# Substitutions in a minibinder against a Rhizophagus HMG box protein

The target was an HMG box domain-containing protein from Rhizophagus.

Target sequence: MSEIENLATSLINMIDRKNIFPPLFNNPESYISPVGPRTKKPPNSFLICRINVHNEAKRKGIYSMRVISKAASILWKQASSEEKAVYKKLSERVFEIYSTKKSE

Starting binder: SEEDEDIIELVELFDKAAENSGISEEYVEENGDPKVSKKVVKAMVKLLSKSKNKKFRKNPKKVAKAAIKYLKSFKKLQ

Folding the sequences together gives this model.
Amino acid sequence: MSEIENLATSLINMIDRKNIFPPLFNNPESYISPVGPRTKKPPNSFLICRINVHNEAKRKGIYSMRVISKAASILWKQASSEEKAVYKKLSERVFEIYSTKKSE
Amino acid sequence: SEEDEDIIELVELFDKAAENSGISEEYVEENGDPKVSKKVVKAMVKLLSKSKNKKFRKNPKKVAKAAIKYLKSFKKLQ
């Protein structure tokens, strides 16, 4: 097991899984760029999950994106299809808002 | 899904490329420094050239540029 995998496992054990599945940040507006929809696609479902892992990691003093991304990938790969579906619906809601705001 | 697996690999390679370049994740977020972007692109191309994913090996420079542009856009959300 690599050093990054060991650190990611430690991070997973430090954070509260209940804040990731379902996402603590479950409001689609939380994922809307303040610069608006002019240049950016909305995040896909995994990236929304990683945002929630990142926020939990920051609360625990962990700022390494390599560790955070590895932890998010481990959690995502272990997540049930039902847990992933929550993020998929959230991503779709974010995309709808981007599309609406782009036309305003 | 296959899209999710592709995104996961690109994210992990981007973070590794930034680290290999001696560049913090917050500094890579700065869109105005082309020297930083060029260095991370070069590092990411090297990693993508060795990927098990054939589509990443086929045109690693194109993949690296597109991925970095996409992934940098989410730093403002975090």
């Amino acid at each position: 097991m690599s050093e990054i995998e060991n650190l990611a496992t430690s991070l997973i054990n430090m954070i509260d899984r209940k804040n990731i599945f379902p996402p603590l940040f479950n409001n689609p507006e939380s994922y809307i760029s303040p610069v608006g929809p002019r240049t950016k696609k909305p995040p896909n479902s995994f990236l929304i999950c990683r945002i929630n892992v990142h926020n939990e990691a920051k609360r625990k003093g962990i700022y390494s994106m390599r560790v955070i991304s590895k932890a998010a990938s481990i959690l995502w790969k272990q997540a049930s299809s039902e847990e992933k579906a929550v993020y998929k619906k959230l991503s779709e809601r974010v995309f709808e808002i981007y599309s609406t705001k782009k036309s305003e | 899904s296959e899209e999710d697996e592709d995104i996961i690999e690109l994210v992990e390679l981007f973070d590794k490329a930034a680290e290999n370049s001696g560049i913090s994740e917050e500094y890579v977020e700065e869109n105005g420094d082309p020297k930083v972007s060029k260095k991370v692109v070069k590092a990411m191309v090297k990693l993508l050239s060795k990927s098990k994913n054939k589509k990443f090996r086929k045109n690693p420079k194109k993949v690296a540029k597109a991925a970095i542009k996409y992934l940098k856009s989410f730093k403002k959300l975090q």

All structures and effects were computed, by predicting and comparing interfaces, rather than measured.

## 1. p.Glu12Lys and p.Leu77Lys

These binder substitutions were predicted to be strongly deleterious relative to the parent sequence, the best design so far. In helix 1, Glu12 had formed a salt bridge with target Lys70 and a hydrogen bond with Ser73, whereas lysine found no steady partner. In the binder's tail, Leu77 had rested against target Tyr31, Ile32, Ser33 and Pro43, but lysine only grazed Pro34. Either loss could have mattered.

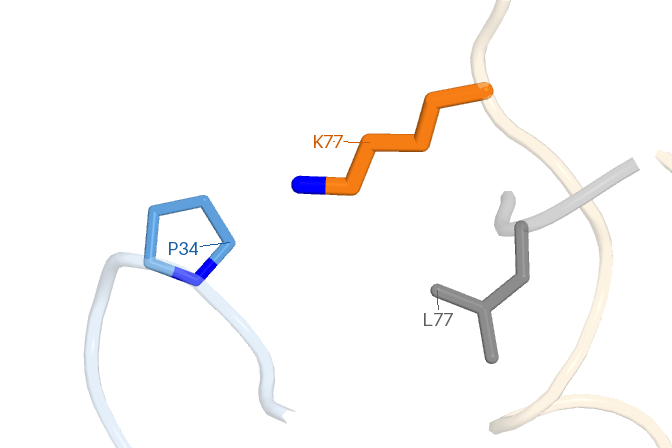
p.Leu77Lys near target Pro34, with the old binder overlaid on the new pose (old side chain gray, new orange, target blue). Here and below, any dashes link polar atoms that lie close in one sampled model; the description keeps to bonds found in a majority of the models.

## 2. p.Val11Ala and p.Glu12Phe

This variant was predicted to bind far worse. Binder Val11 had leaned on target Arg50, which alanine hardly reached. Phenylalanine gave up the glutamate's polar bonds and only brushed target Arg66 and Lys70. The binder shifted, and its Asp4 left target Trp76.

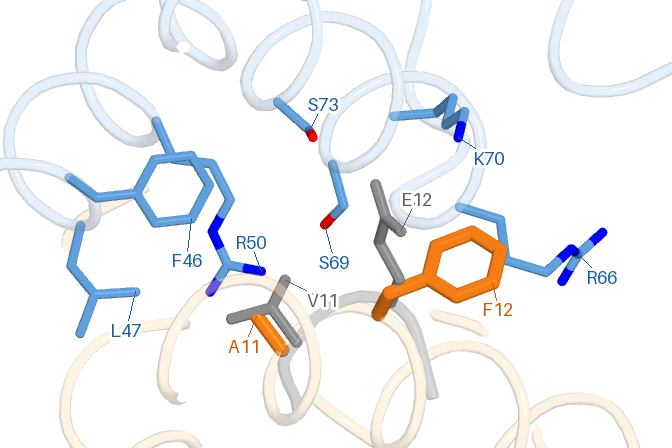
p.Val11Ala and p.Glu12Phe with target Phe46, Arg50, Arg66 and Lys70.

## 3. p.Asp4Leu and p.Glu19Gln

The pair was predicted to be very harmful. Binder Asp4 had hydrogen-bonded to target Trp76, and binder Glu19 had formed a salt bridge with target Arg66. Removing both charges may have loosened helix 1, but the variant could not be placed reliably.

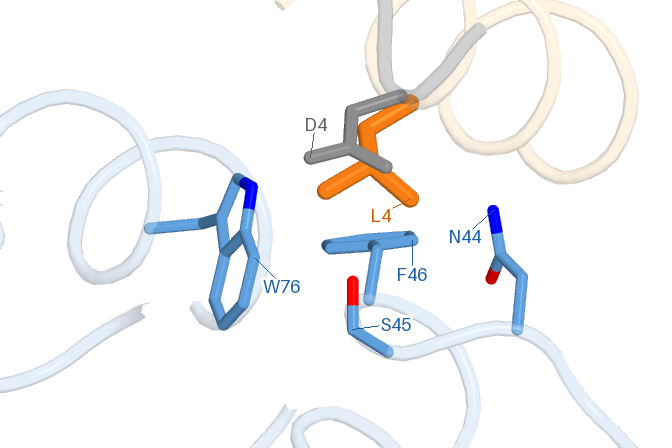
p.Asp4Leu, overlaid on the parent's pose, near target Phe46 and Trp76.

## 4. p.Glu12Lys and p.Phe74Tyr

This step was predicted to be neutral, so the parent sequence stayed. Binder Tyr74 kept phenylalanine's contacts with target Pro42, Pro43 and Leu47, adding hydrogen bonds to Tyr98 and the Lys41 backbone. Binder Lys12 again had no steady partner. That suggested p.Leu77Lys had been the main problem in step 1, unless tyrosine offset a cost here.

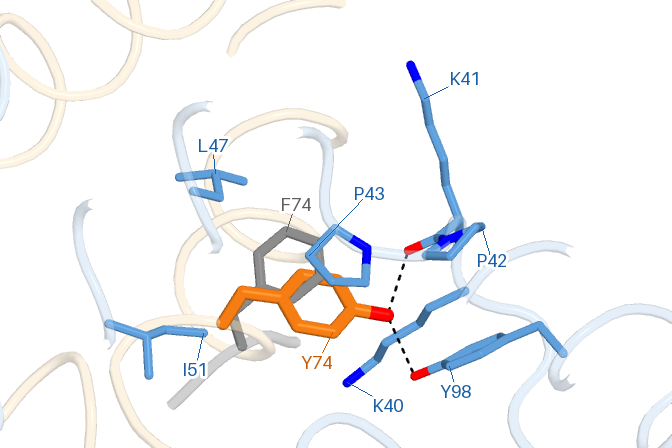
p.Phe74Tyr among target Lys41, Pro42, Pro43, Leu47 and Tyr98.

## 5. p.Asp4Trp and p.Ile7His

Far worse binding was predicted. Binder Asp4 had touched target Trp76, while binder Ile7 had lain against target Asn44 and Leu47. The rings may have fitted poorly there, though no dependable pose emerged to show it.

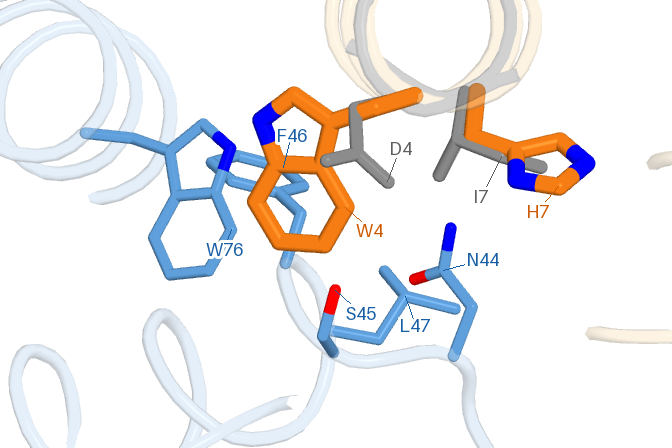
p.Asp4Trp and p.Ile7His, overlaid on the parent's pose, near target Asn44, Leu47 and Trp76.

## 6. p.Glu25Asn and p.Phe74Tyr

These substitutions were predicted to be harmless but were not kept. In helix 2, Asn25 settled against target Met65, which glutamate had only skimmed, and binder Tyr74 again bonded to the target Lys41 backbone. The pose shifted and binder Gln78 lost target Ile51 and His54, so gains and losses may have balanced.

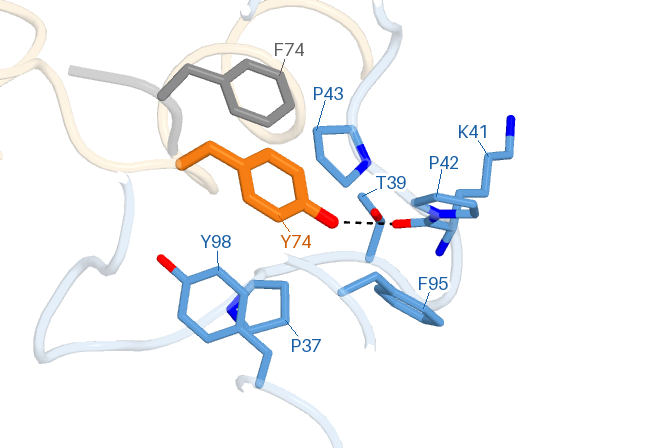
p.Phe74Tyr near target Lys41, Pro43 and Tyr98, with the old binder overlaid on the new pose.

## 7. p.Ile8Trp and p.Lys16Tyr

Together these were predicted to be strongly deleterious. Binder Ile8 had packed against target Phe46, and binder Lys16 against the similarly charged target Arg66. Bulk may have outweighed any relief from repulsion, but the new contacts could not be determined.

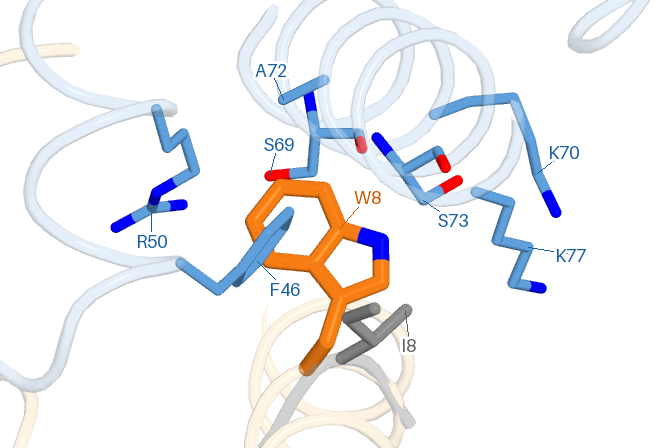
p.Ile8Trp, overlaid on the parent's pose, near target Phe46 and Ser73.

## 8. p.Asp4Thr and p.Ile8Phe

The design was predicted to bind much worse, and its placement was uncertain. Both substitutions altered partners of the target's aromatic Trp76 and Phe46, a patch that perhaps lacked room for another ring.

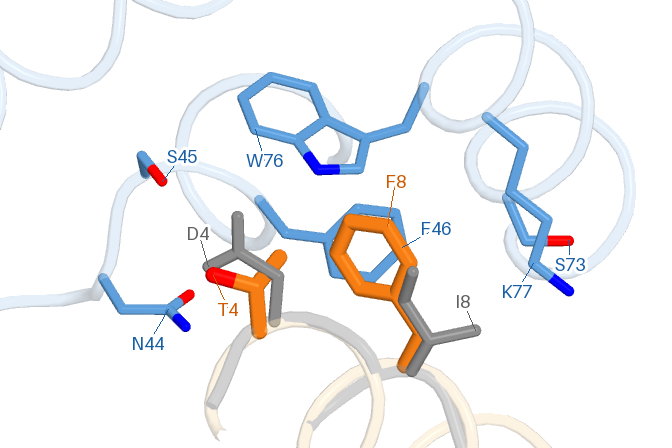
p.Asp4Thr and p.Ile8Phe, overlaid on the parent's pose, near target Phe46 and Trp76.

## 9. p.Ile7Glu and p.Ser37Val

This combination was predicted to be harmful. Binder Glu7 still touched target Asn44 and Leu47, but a charge beside leucine probably suited the site less than isoleucine had. Binder position 37, in helix 3, made no steady target contact before or after, though it could have affected the fold.

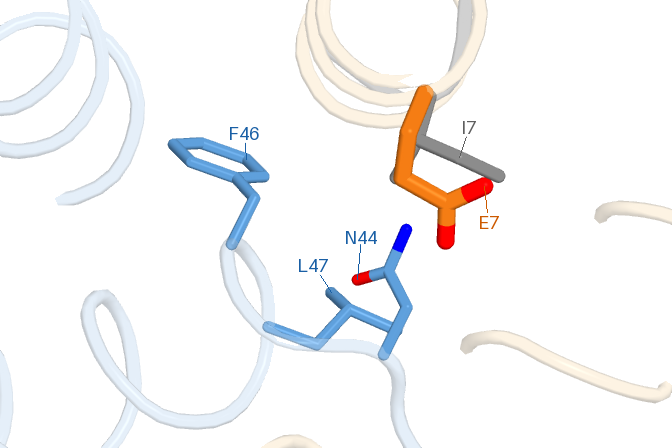
p.Ile7Glu beside target Asn44, Phe46 and Leu47.

## 10. p.Glu12Phe and p.Lys16Glu

The predicted effect was severely deleterious, with no trustworthy pose. Glutamate at binder position 16 might have attracted target Arg66, but phenylalanine removed the salt bridge to target Lys70 and, as in step 2, may have fitted badly.

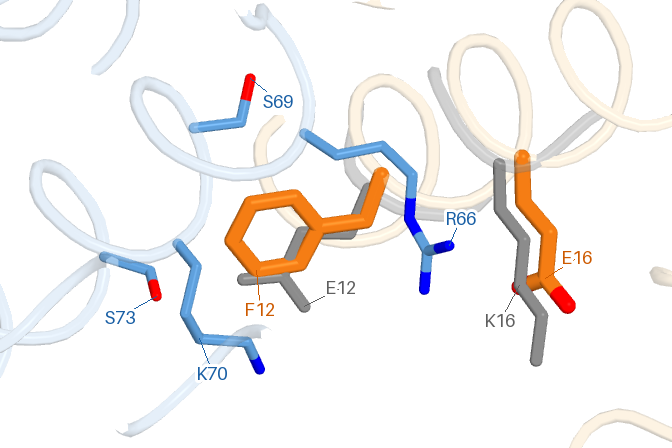
p.Glu12Phe and p.Lys16Glu, overlaid on the parent's pose, near target Arg66 and Lys70.

## 11. p.Asp4Leu and p.Ile8Tyr

This variant was predicted to bind far worse and could not be positioned with confidence. Every aromatic replacement for binder Ile8 had now fared badly, suggesting limited space beside target Phe46, although each came with a second substitution.

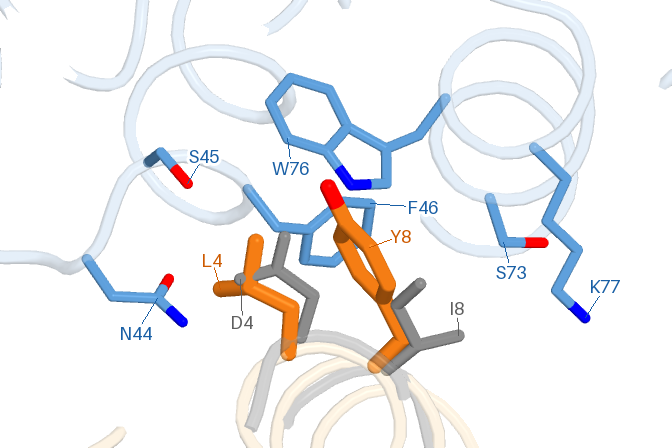
p.Asp4Leu and p.Ile8Tyr, overlaid on the parent's pose, near target Phe46 and Trp76.

## 12. p.Asp4Ile and p.Phe74Tyr

The prediction was neutral, leaving the parent sequence unchanged. Binder Ile4 lost aspartate's hydrogen bond but nestled against target Phe46 and Trp76, while binder Tyr74 bonded to the target Lys41 backbone. Aspartate therefore seemed replaceable, at least alongside tyrosine, perhaps because nonpolar packing compensated.

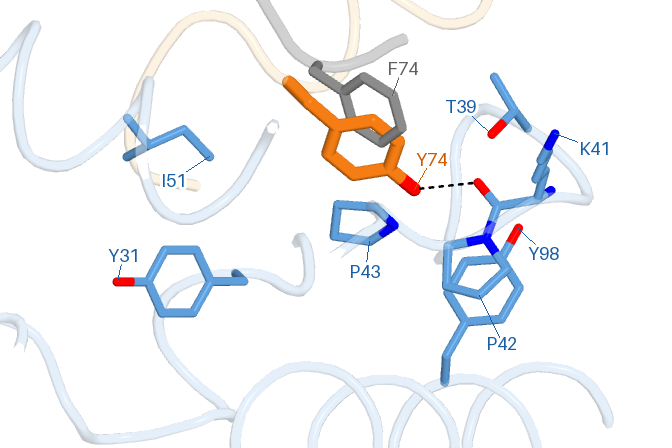
p.Phe74Tyr with target Lys41, Pro42 and Pro43.

## 13. p.Ile7Glu and p.Glu25Pro

These substitutions were predicted to be very harmful. Binder Glu7 gained a salt bridge to target Lys41 but left Leu47, and binder Pro25 met target Met65. The contacts did not clearly explain so large a drop; proline may have strained helix 2.

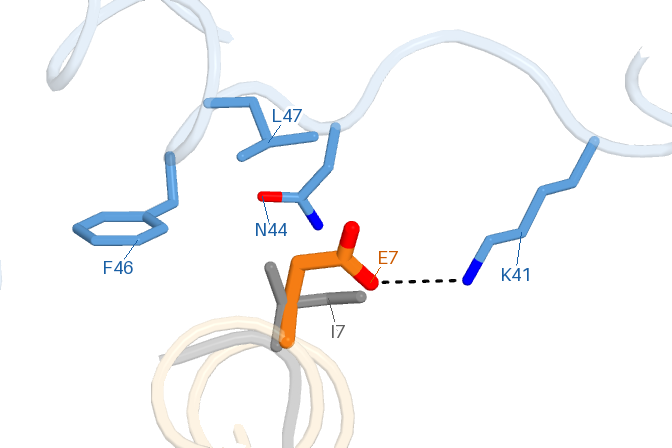
p.Ile7Glu with target Lys41, Asn44 and Leu47.

## 14. p.Val11Ala and p.Glu12Leu

This pair was predicted to be beneficial, and the variant became the parent sequence. Binder Leu12 exchanged glutamate's polar bonds for packing against target Ser69 and Lys70, while binder Ala11 retained only a light touch on target Arg50. Step 2 had carried the same alanine, so leucine was clearly favored over phenylalanine. Its smaller, flexible side chain probably fitted better along the lysine's nonpolar stem.

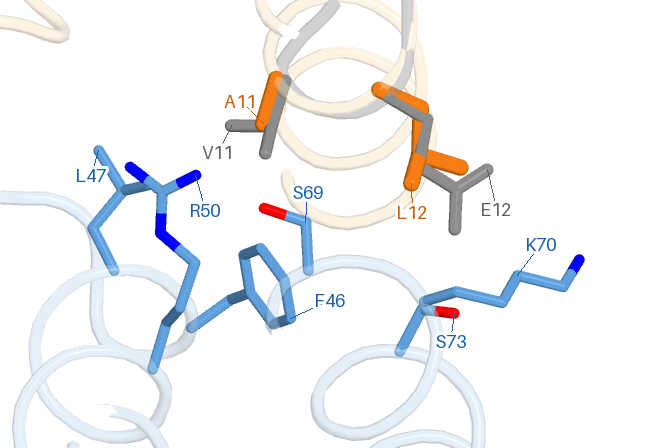
p.Val11Ala and p.Glu12Leu with target Arg50, Ser69 and Lys70.

## 15. p.Leu12Gln and p.Leu77Phe

Against the new parent sequence, this design was predicted to bind worse. Binder Gln12 hydrogen-bonded to target Ser73 but gave up leucine's packing. Binder Leu77 had by now lain against target Phe25, Ser30, Tyr31, Ile51 and Asn55, of which phenylalanine kept Tyr31 and Ile51. Lost packing at either site was a plausible cause.

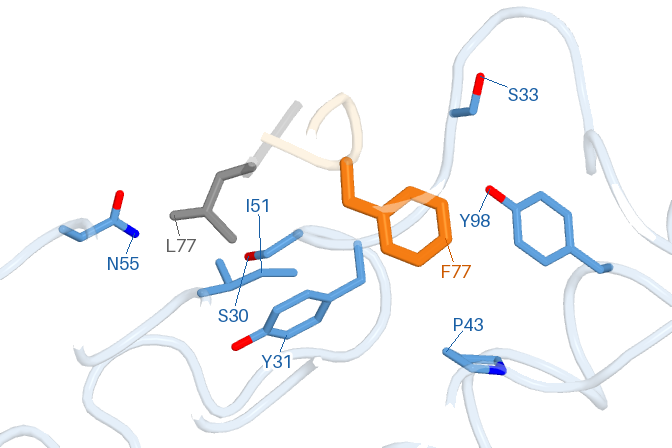
p.Leu77Phe among target Ser30, Tyr31, Ile51 and Asn55.

## 16. p.Ile7Thr and p.Ser73His

The combination was predicted to be helpful, and both substitutions were carried forward. Binder Thr7 preserved contact with target Asn44 and Leu47 and added a hydrogen bond to Asn44, as its methyl and hydroxyl groups would allow. In helix 5, Ser73 had scarcely met the target, whereas histidine reached target Arg38 and Thr39. Neither could be credited alone.

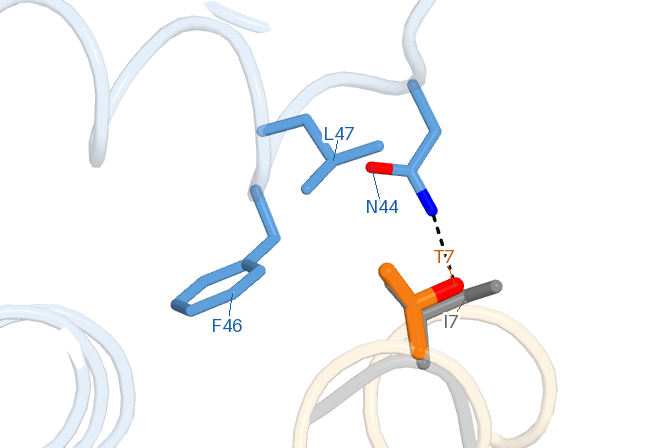
p.Ile7Thr beside target Asn44, Phe46 and Leu47.

## 17. p.Lys75Leu and p.Lys76Met

This step was predicted to be deleterious. Binder position 75 moved from target His54 and Met65 to Arg50, while binder position 76, previously little engaged, took up target Met65. Binder Leu77 lost target Phe25 and Tyr31, and binder Gln78 lost its backbone bond to target Ser30. Displacing the tail probably cost more than the new contacts returned.

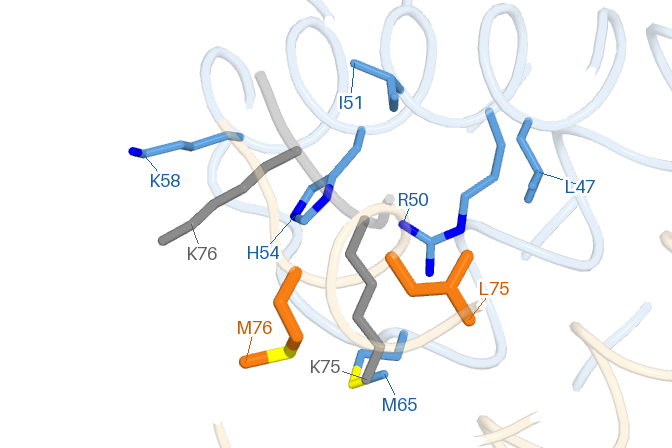
p.Lys75Leu and p.Lys76Met with target Arg50, His54 and Met65.

## The best design and what the predictions favored

The best design came from step 16 and carried p.Ile7Thr, p.Val11Ala, p.Glu12Leu and p.Ser73His. It was predicted to bind far better than the start, with a confidently modelled interface.

Final binder: SEEDEDTIELALLFDKAAENSGISEEYVEENGDPKVSKKVVKAMVKLLSKSKNKKFRKNPKKVAKAAIKYLKHFKKLQ

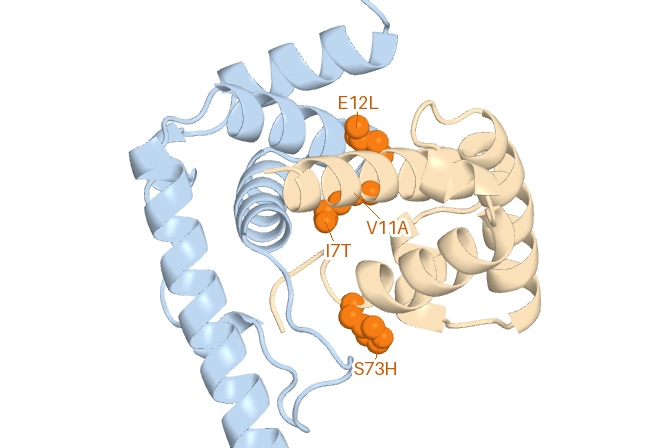
The final complex, with the target pale blue, the binder pale orange and the substituted side chains as orange spheres.

Along binder helix 1, the predictions favored threonine at position 7 beside target Asn44 and Leu47, isoleucine at 8 against target Phe46, and leucine at 12 against target Ser69 and Lys70, accompanied by alanine at 11. Binder Asp4 met target Trp76, although isoleucine was tolerated there in one pairing. The binder's acidic Asp15 and Glu19 formed salt bridges with target Arg50 and Arg66, respectively.

Toward the binder's other end, the favored design placed the rings of Tyr70, His73 and Phe74 along the target loop from Arg38 to Pro43, and tyrosine also appeared acceptable at 74. Binder Leu71 covered target Leu47, and binder Leu77 supplied nonpolar packing against target Phe25, Tyr31 and Ile51. Binder positions 15, 70 and 71 were never varied, so their roles rested on contacts alone.

Because substitutions came in pairs, most warnings were tentative. The predictions disfavored binders with aromatic residues at 8 or 12, glutamate at 7, lysine at 77, or tail substitutions that drew Leu77 away from its nonpolar patch.